Side-chain swaps in a minibinder against a Xanthomonadales lysozyme

Target lysozyme: MVKVEGERLVAYRDTNGTLTIGVGHTGLDVTPGLRITSETSRVLLLRDLAWATNCVSKNVHVALTEPQWIALVSFVFNEGEHAFMTSTLLRLLNAADYASVPTQLLRWTKETINGRLVDNAGLVNRRAAEAVLWNSRAGAELSTPTRALYVGAP

Starting binder: MARRFRFTRKDAEGLSEPLRALFFEMYDEFELLRRDFEDAPATTPEGRSFRFYARLEESFARNARAAR

Computed backbone of the complex, before any changes:
């Protein structure tokens, strides 16, 4: 039996004090002492991914290649809907400034610990991977952002 | 024994460090979902969501290899 890192079935506080459960799930539904089943944890993961894809689809008004789509979904899943919706990245992208997006991604490498803004090596690596995907020429067919891939059950 | 999905953990071989780390992270999440939802019918919300995730992972693997 292989234990998957990052799945926690009892709510905990991450390094910046955010209540977290499941596979990185946060939000108002996570309260101190919350317990969930592994099935609920996986349902939350599916919902968080569906929410991230829907967020990209709803807010990006220009065409994206498949790797660009993947990069943004990864970003929204990791940083959240509010961060994406209010970002300079999104404003520039919706003005068709595709070239600025990698630089904008690389700005999201810090976390707040005890009131200090510090670099997080994991975030640095994730943003770099997203920037590499953004610049990929493979699968470069553009698709319209108004078509949601899937958002889960109604 | 045929694979149901067009990607494996071996697809990370040869990737640059940042892309490889992200691939493993996404693959481990996929494996969590596969254990519970691989056999869920495509007519159910869970089955549809899982197949969407599998499609996203396949697309990531293809694009990650090509980006290298």
């Amino acid at each position: 039996m292989v234990k998957v890192e990052g799945e926690r079935l009892v709510a905990y506080r991450d390094t910046n004090g955010t209540l977290t459960i499941g596979v990185g799930h946060t939000g108002l539904d996570v309260t101190p002492g919350l317990r969930i089943t592994s099935e609920t944890s996986r349902v939350l993961l599916l919902r968080d991914l569906a929410w991230a894809t829907n967020c990209v689809s709803k807010n990006v008004h220009v065409a994206l290649t498949e790797p660009q789509w993947i990069a943004l979904v990864s970003f929204v899943f990791n940083e959240g809907e509010h961060a994406f919706m209010t970002s300079t990245l999104l404003r520039l992208l919706n003005a068709a400034d595709y070239a600025s997006v990698p630089t904008q991604l690389l700005r999201w490498t810090k976390e707040t610990i005890n009131g200090r803004l510090v670099d997080n090596a994991g975030l640095v690596n994730r943003r770099a991977a997203e920037a590499v995907l953004w610049n990929s020429r493979a699968g470069a067919e553009l698709s319209t952002p108004t078509r949601a891939l899937y958002v889960g059950a109604p | 024994m045929a694979r149901r999905f067009r990607f494996t953990r071996k697809d990370a071989e040869g990737l640059s460090e940042p892309l490889r780390a992200l691939f493993f992270e996404m693959y481990d999440e996929f494996e969590l979902l596969r254990r519970d939802f691989e056999d869920a019918p495509a007519t159910t919300p869970e089955g549809r969501s899982f197949r969407f995730y599998a499609r996203l992972e396949e697309s990531f693997a293809r694009n990650a290899r090509a980006a290298r």

No experiment stands behind these structures or binding outcomes; all are computed predictions.

1. The first trial combined Leu32→Phe and Arg48→Lys in the binder, and probably impaired binding. Leu32 had rested against target Val4, while Arg48 had no steady partner. The variant could not be placed reliably on the target, and neither swap could be blamed individually. The starting design remained the parent, the best so far.

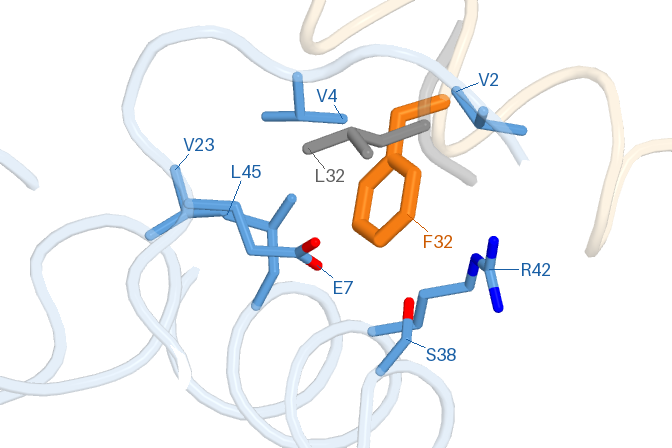
Leu32→Phe near target Val4, Arg42 and Leu45, with the old side chain gray, the new one orange and target residues blue. Dashes in these pictures mark polar contacts in a single prediction; the discussion ignores those that don't recur across predictions.

2. Phe52→Arg yielded a binder predicted to grip far more firmly. In the binder's third helix, Phe52 had touched target Thr53, Leu149 and Tyr150. Arginine met only Ala153, and binder Ala66 lost contact with target Ala138. These contacts did not explain the gain, but the variant became the parent.

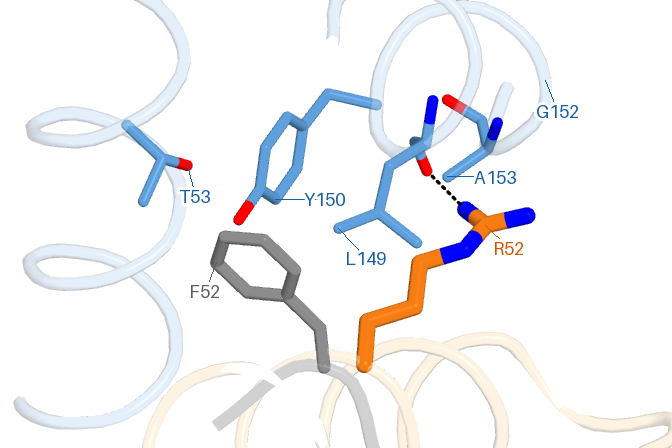
Phe52→Arg beside target Thr53, Leu149, Tyr150 and Ala153.

3. For Leu22→Ile, the computed consequence was a large loss of binding. Leu22, in the binder's second helix, had nestled against target Arg126 and Ala129; with isoleucine, no dependable pose emerged. Isoleucine branches closer to the backbone, which may have spoiled the fit or the helix. Leucine stayed.

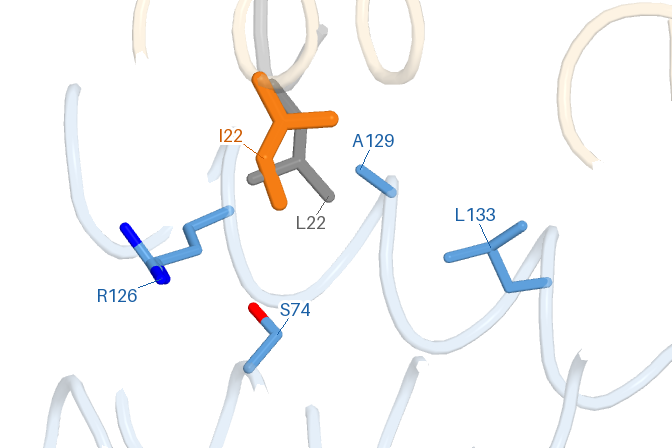
Leu22→Ile among target Ser74, Arg126, Ala129 and Leu133.

4. Phe37→Asp showed a steep fall in predicted affinity and was dropped. The binder's ring had covered target Arg42, Val43 and Leu46, and without it the complex was uncertain. Even with an arginine nearby, a short charged side chain was presumably a poor cover for this largely greasy patch.

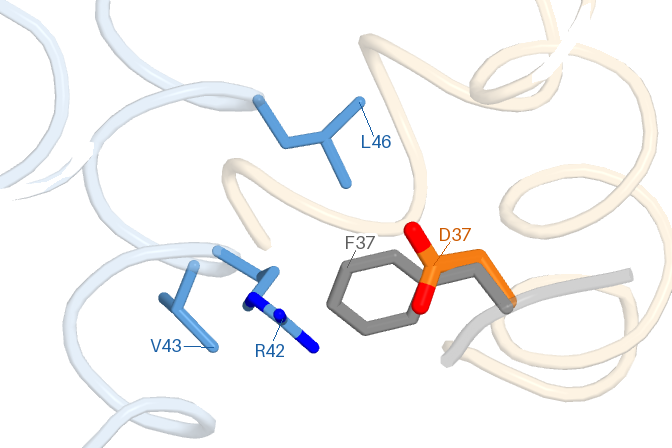
Phe37→Asp overlaid on the parent's pose, with target Arg42, Val43 and Leu46.

5. With Asn63→Tyr, the binder's modelled hold was stronger. Asparagine had hydrogen-bonded to target Glu66 and touched Pro67 and Ile70. Tyrosine kept Pro67 and reached Leu133, Ser136 and Ala138, while the pose shifted and binder Leu56 met target Val73. The broader packing seemed to outweigh the lost hydrogen bond, and this became the parent.

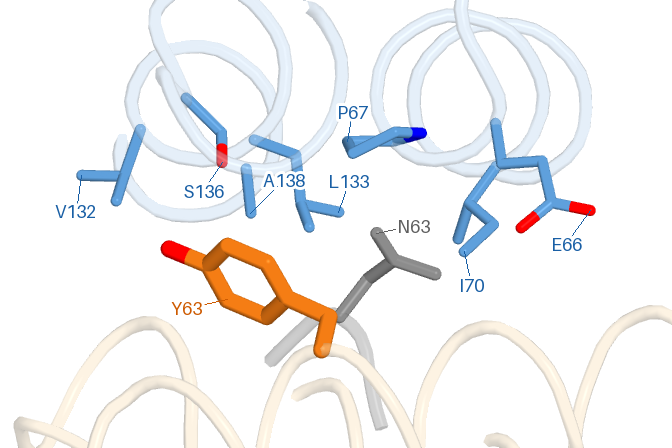
Asn63→Tyr with target Glu66, Pro67, Ile70, Leu133, Ser136 and Ala138.

6. Given Glu29→Ile and Tyr53→His together, the model expected improved binding. Isoleucine kept glutamate's contact with target Leu45 and added Phe77, a natural match for a nonpolar side chain. Tyrosine had leaned on target Leu49; histidine also touched Leu46 and Ala50 and hydrogen-bonded to their backbone. Binder Leu56 gained target Leu49, while binder Leu33 lost target Arg42. Both swaps passed into the new parent, their separate contributions unknown.

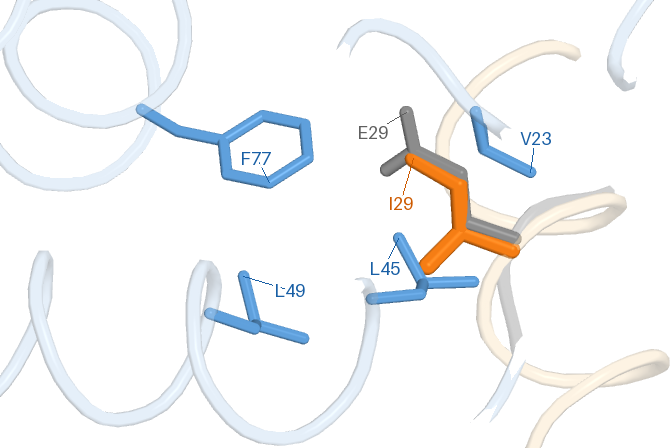
Glu29→Ile near target Val23, Leu45, Leu49 and Phe77.

7. Leu19→Ala with Ala66→Pro probably weakened binding severely. Binder Leu19 had spanned target Ala129, Val132 and Leu133, but alanine reached only Val132. Proline lost the faint contact with target Ala138. The pose moved, separating binder Leu32 from target Leu45 and binder Glu46 from target Leu46. Lost hydrophobic packing, a helix strained by proline, or both could have been responsible. Neither swap was kept.

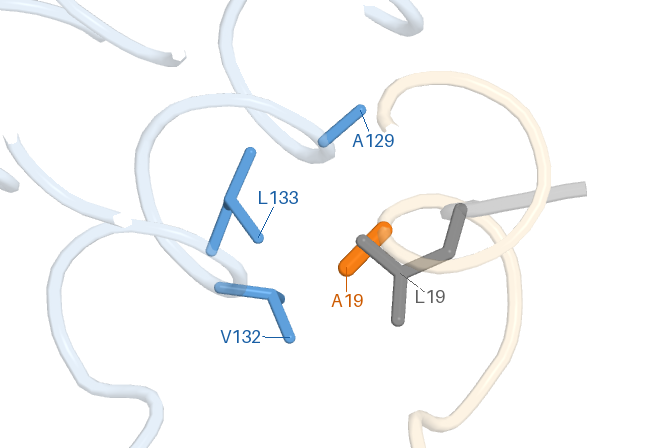
Leu19→Ala facing target Ala129, Val132 and Leu133.

8. Leu56→Phe gave a binder expected to grip less firmly than the parent. The ring kept leucine's contacts with target Leu49, Trp69 and Val73 and added Ile70, but binder Leu22 came away from target Ser74. Perhaps the extra bulk propped the surfaces apart. Leucine was retained.

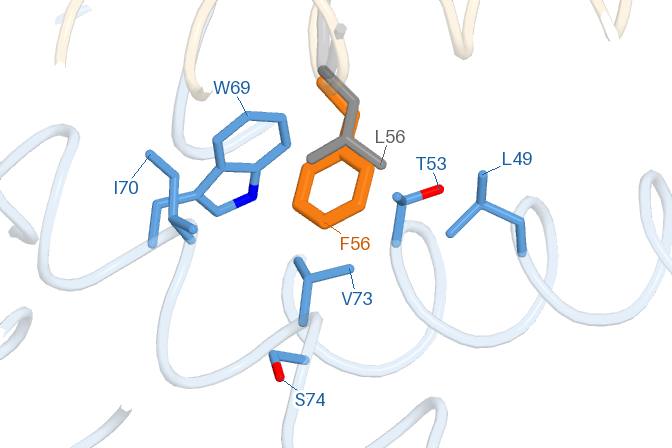
Leu56→Phe among target Leu49, Trp69, Ile70 and Val73.

9. Arg35→Glu made little difference to the predicted binding. The binder's arginine had no stable partner, whereas glutamate formed a salt bridge with target Arg42. Charge pairs exposed to water often contribute little, which may have been the case here. The parent stood.

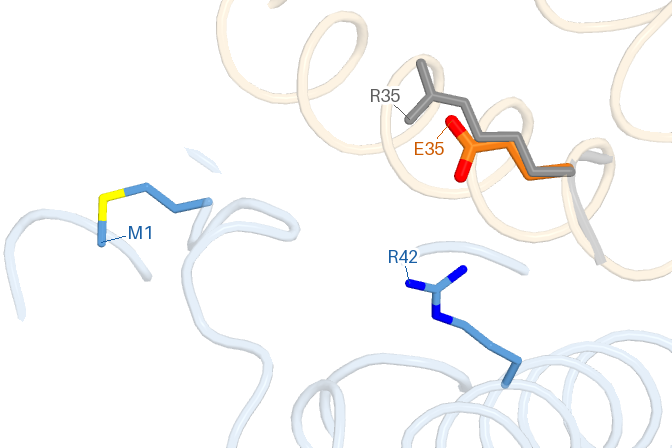
Arg35→Glu with target Met1 and Arg42.

10. Asp36→Ser left the computed affinity about level and was not adopted. Serine still touched target Arg42, replacing aspartate's salt bridge with a hydrogen bond, and binder Arg52 gained a hydrogen bond to target Asn54. A negative charge at this binder position appeared dispensable.

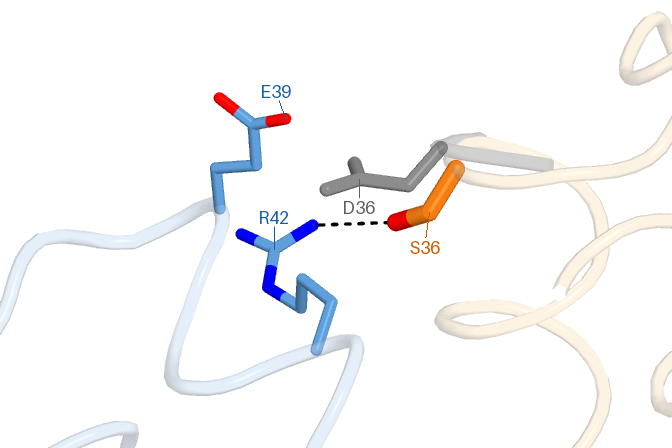
Asp36→Ser next to target Glu39 and Arg42.

11. In the Ser49→Glu variant, the predicted hold was essentially unchanged. Either side chain lay against target Leu46. Binder Glu25 picked up target Val4, while binder His53 lost its hydrogen bond to the backbone of target Ala50. Those small changes may have cancelled, and serine stayed.

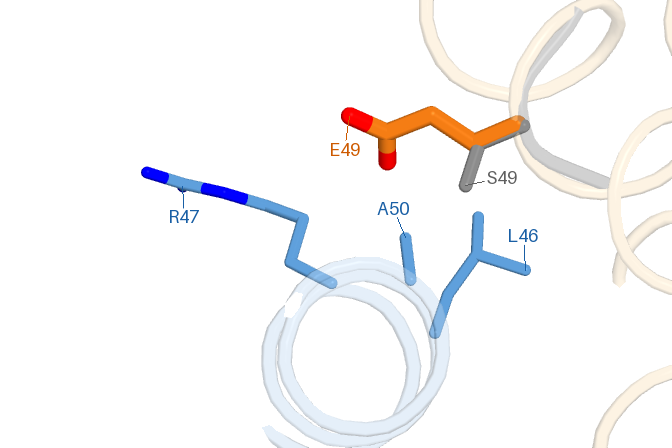
Ser49→Glu beside target Leu46, Arg47 and Ala50.

12. Given Ala66→Glu, the model expected much the same binding, so the parent carried on. Near the binder's end, alanine had only grazed target Ala138, and glutamate found no lasting partner. That contact thus seemed expendable, although this said little about how proline had affected the helix in trial 7.

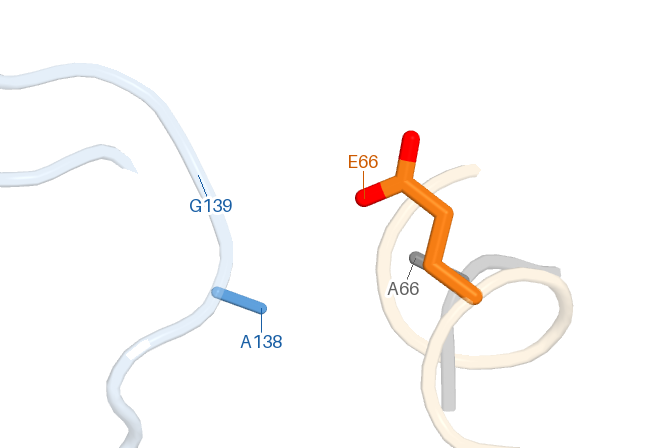
Ala66→Glu near target Ala138 and Gly139.

13. Ser49→Glu combined with Leu56→Phe probably impaired binding, and the pair was discarded. Binder Glu49 kept serine's contact with target Leu46. Phenylalanine again added target Ile70 to leucine's partners, and binder Leu22 again lost target Ser74. Since Ser49→Glu alone had been neutral and Leu56→Phe alone unfavorable, the ring was the likely cause.

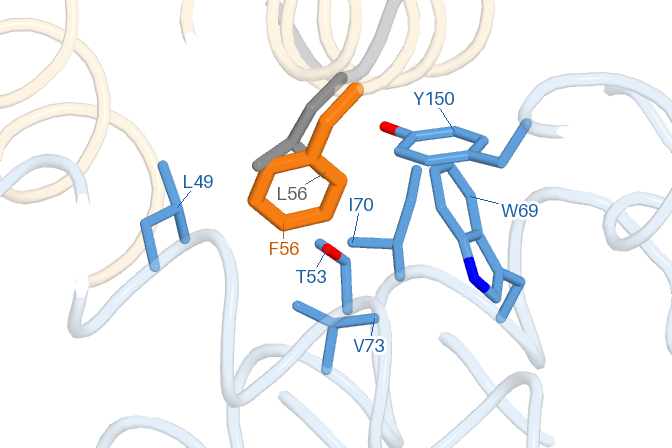
Leu56→Phe in the double variant, with target Leu49, Trp69, Ile70 and Val73.

14. Glu46→Tyr produced a binder predicted to grip about as firmly as the parent, which stayed in place. Glutamate had touched target Leu46; tyrosine added Val43, and binder Glu25 met target Val4. Binder Phe37 already covered Val43 and Leu46, perhaps leaving little for another ring to gain.

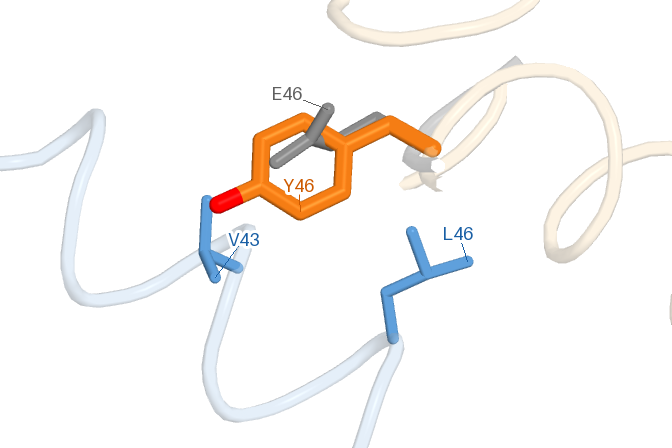
Glu46→Tyr facing target Val43 and Leu46.

15. Asp28→Ser had no clear effect on modelled binding and was set aside. Aspartate had just brushed target Lys3, serine made no consistent contact, and binder Glu25 again gained target Val4. The opposite charges had apparently been too loosely paired to matter.

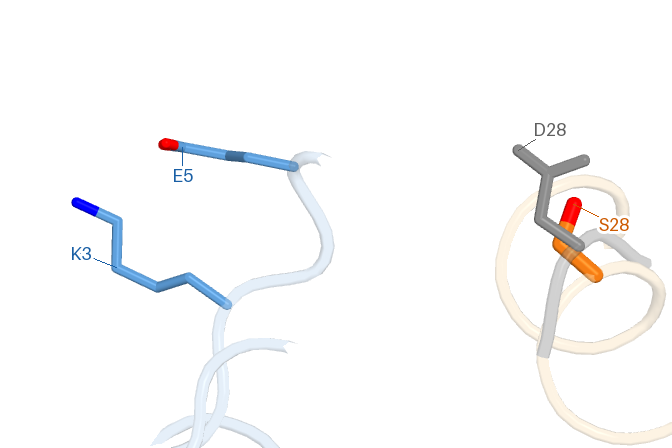
Asp28→Ser near target Lys3 and Glu5.

16. Ala21→Ser left predicted affinity roughly where it was and was not kept. Both small side chains merely skimmed target Asn125, so the added hydroxyl seemed to have little to offer at this edge.

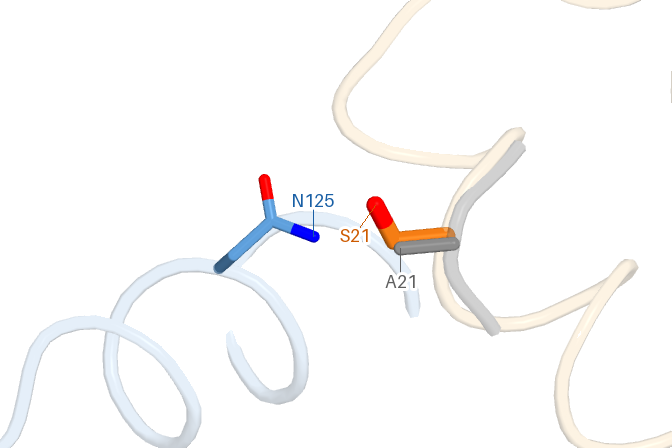
Ala21→Ser beside target Asn125.

The best design overall came from trial 6 and carried Glu29→Ile, Phe52→Arg, Tyr53→His and Asn63→Tyr. It was predicted to bind far better than the start, with a confidently modelled interface.

Final binder: MARRFRFTRKDAEGLSEPLRALFFEMYDIFELLRRDFEDAPATTPEGRSFRRHARLEESFARYARAAR

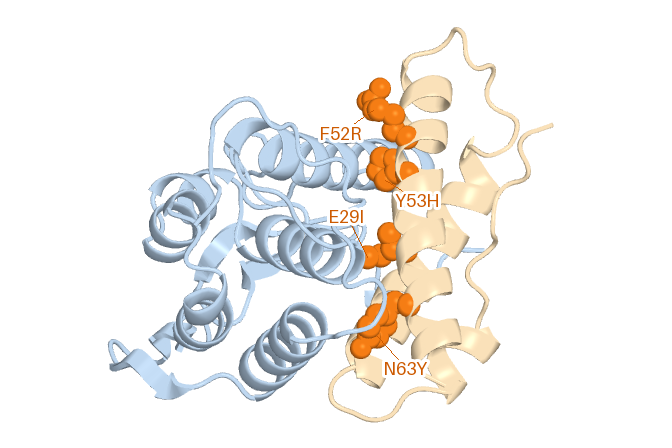
The whole final complex, with the target pale blue, the binder pale orange and side chains that differ from the start as orange spheres.

What, then, did this target want? The predictions favored well-fitted hydrophobic side chains along the binder's second and third helices. Binder Leu19 and Leu22 lay around target Ala129, Phe37 covered target Arg42, Val43 and Leu46, and Leu56 sat against target Leu49, Trp69 and Val73. Tyrosine beat asparagine at binder position 63, reaching toward target Leu133 and Ala138. Nonpolar Ile29 and hydrogen-bonding His53 were favored as a pair, and arginine was strongly preferred to phenylalanine at 52, for unclear reasons.

Salt bridges from binder Glu25 to target Arg126 and from binder Arg62 to target Glu66 were present but untested. Those with target Arg42 seemed optional, and binder positions 21, 28, 35, 36, 46 and 49 tolerated the swaps tried, as 66 did glutamate. The predictions argued against isoleucine at 22, aspartate at 37 and phenylalanine at 56, and against pairing Leu19→Ala with Ala66→Pro or Leu32→Phe with Arg48→Lys. Fit appeared to matter more than simply adding contacts.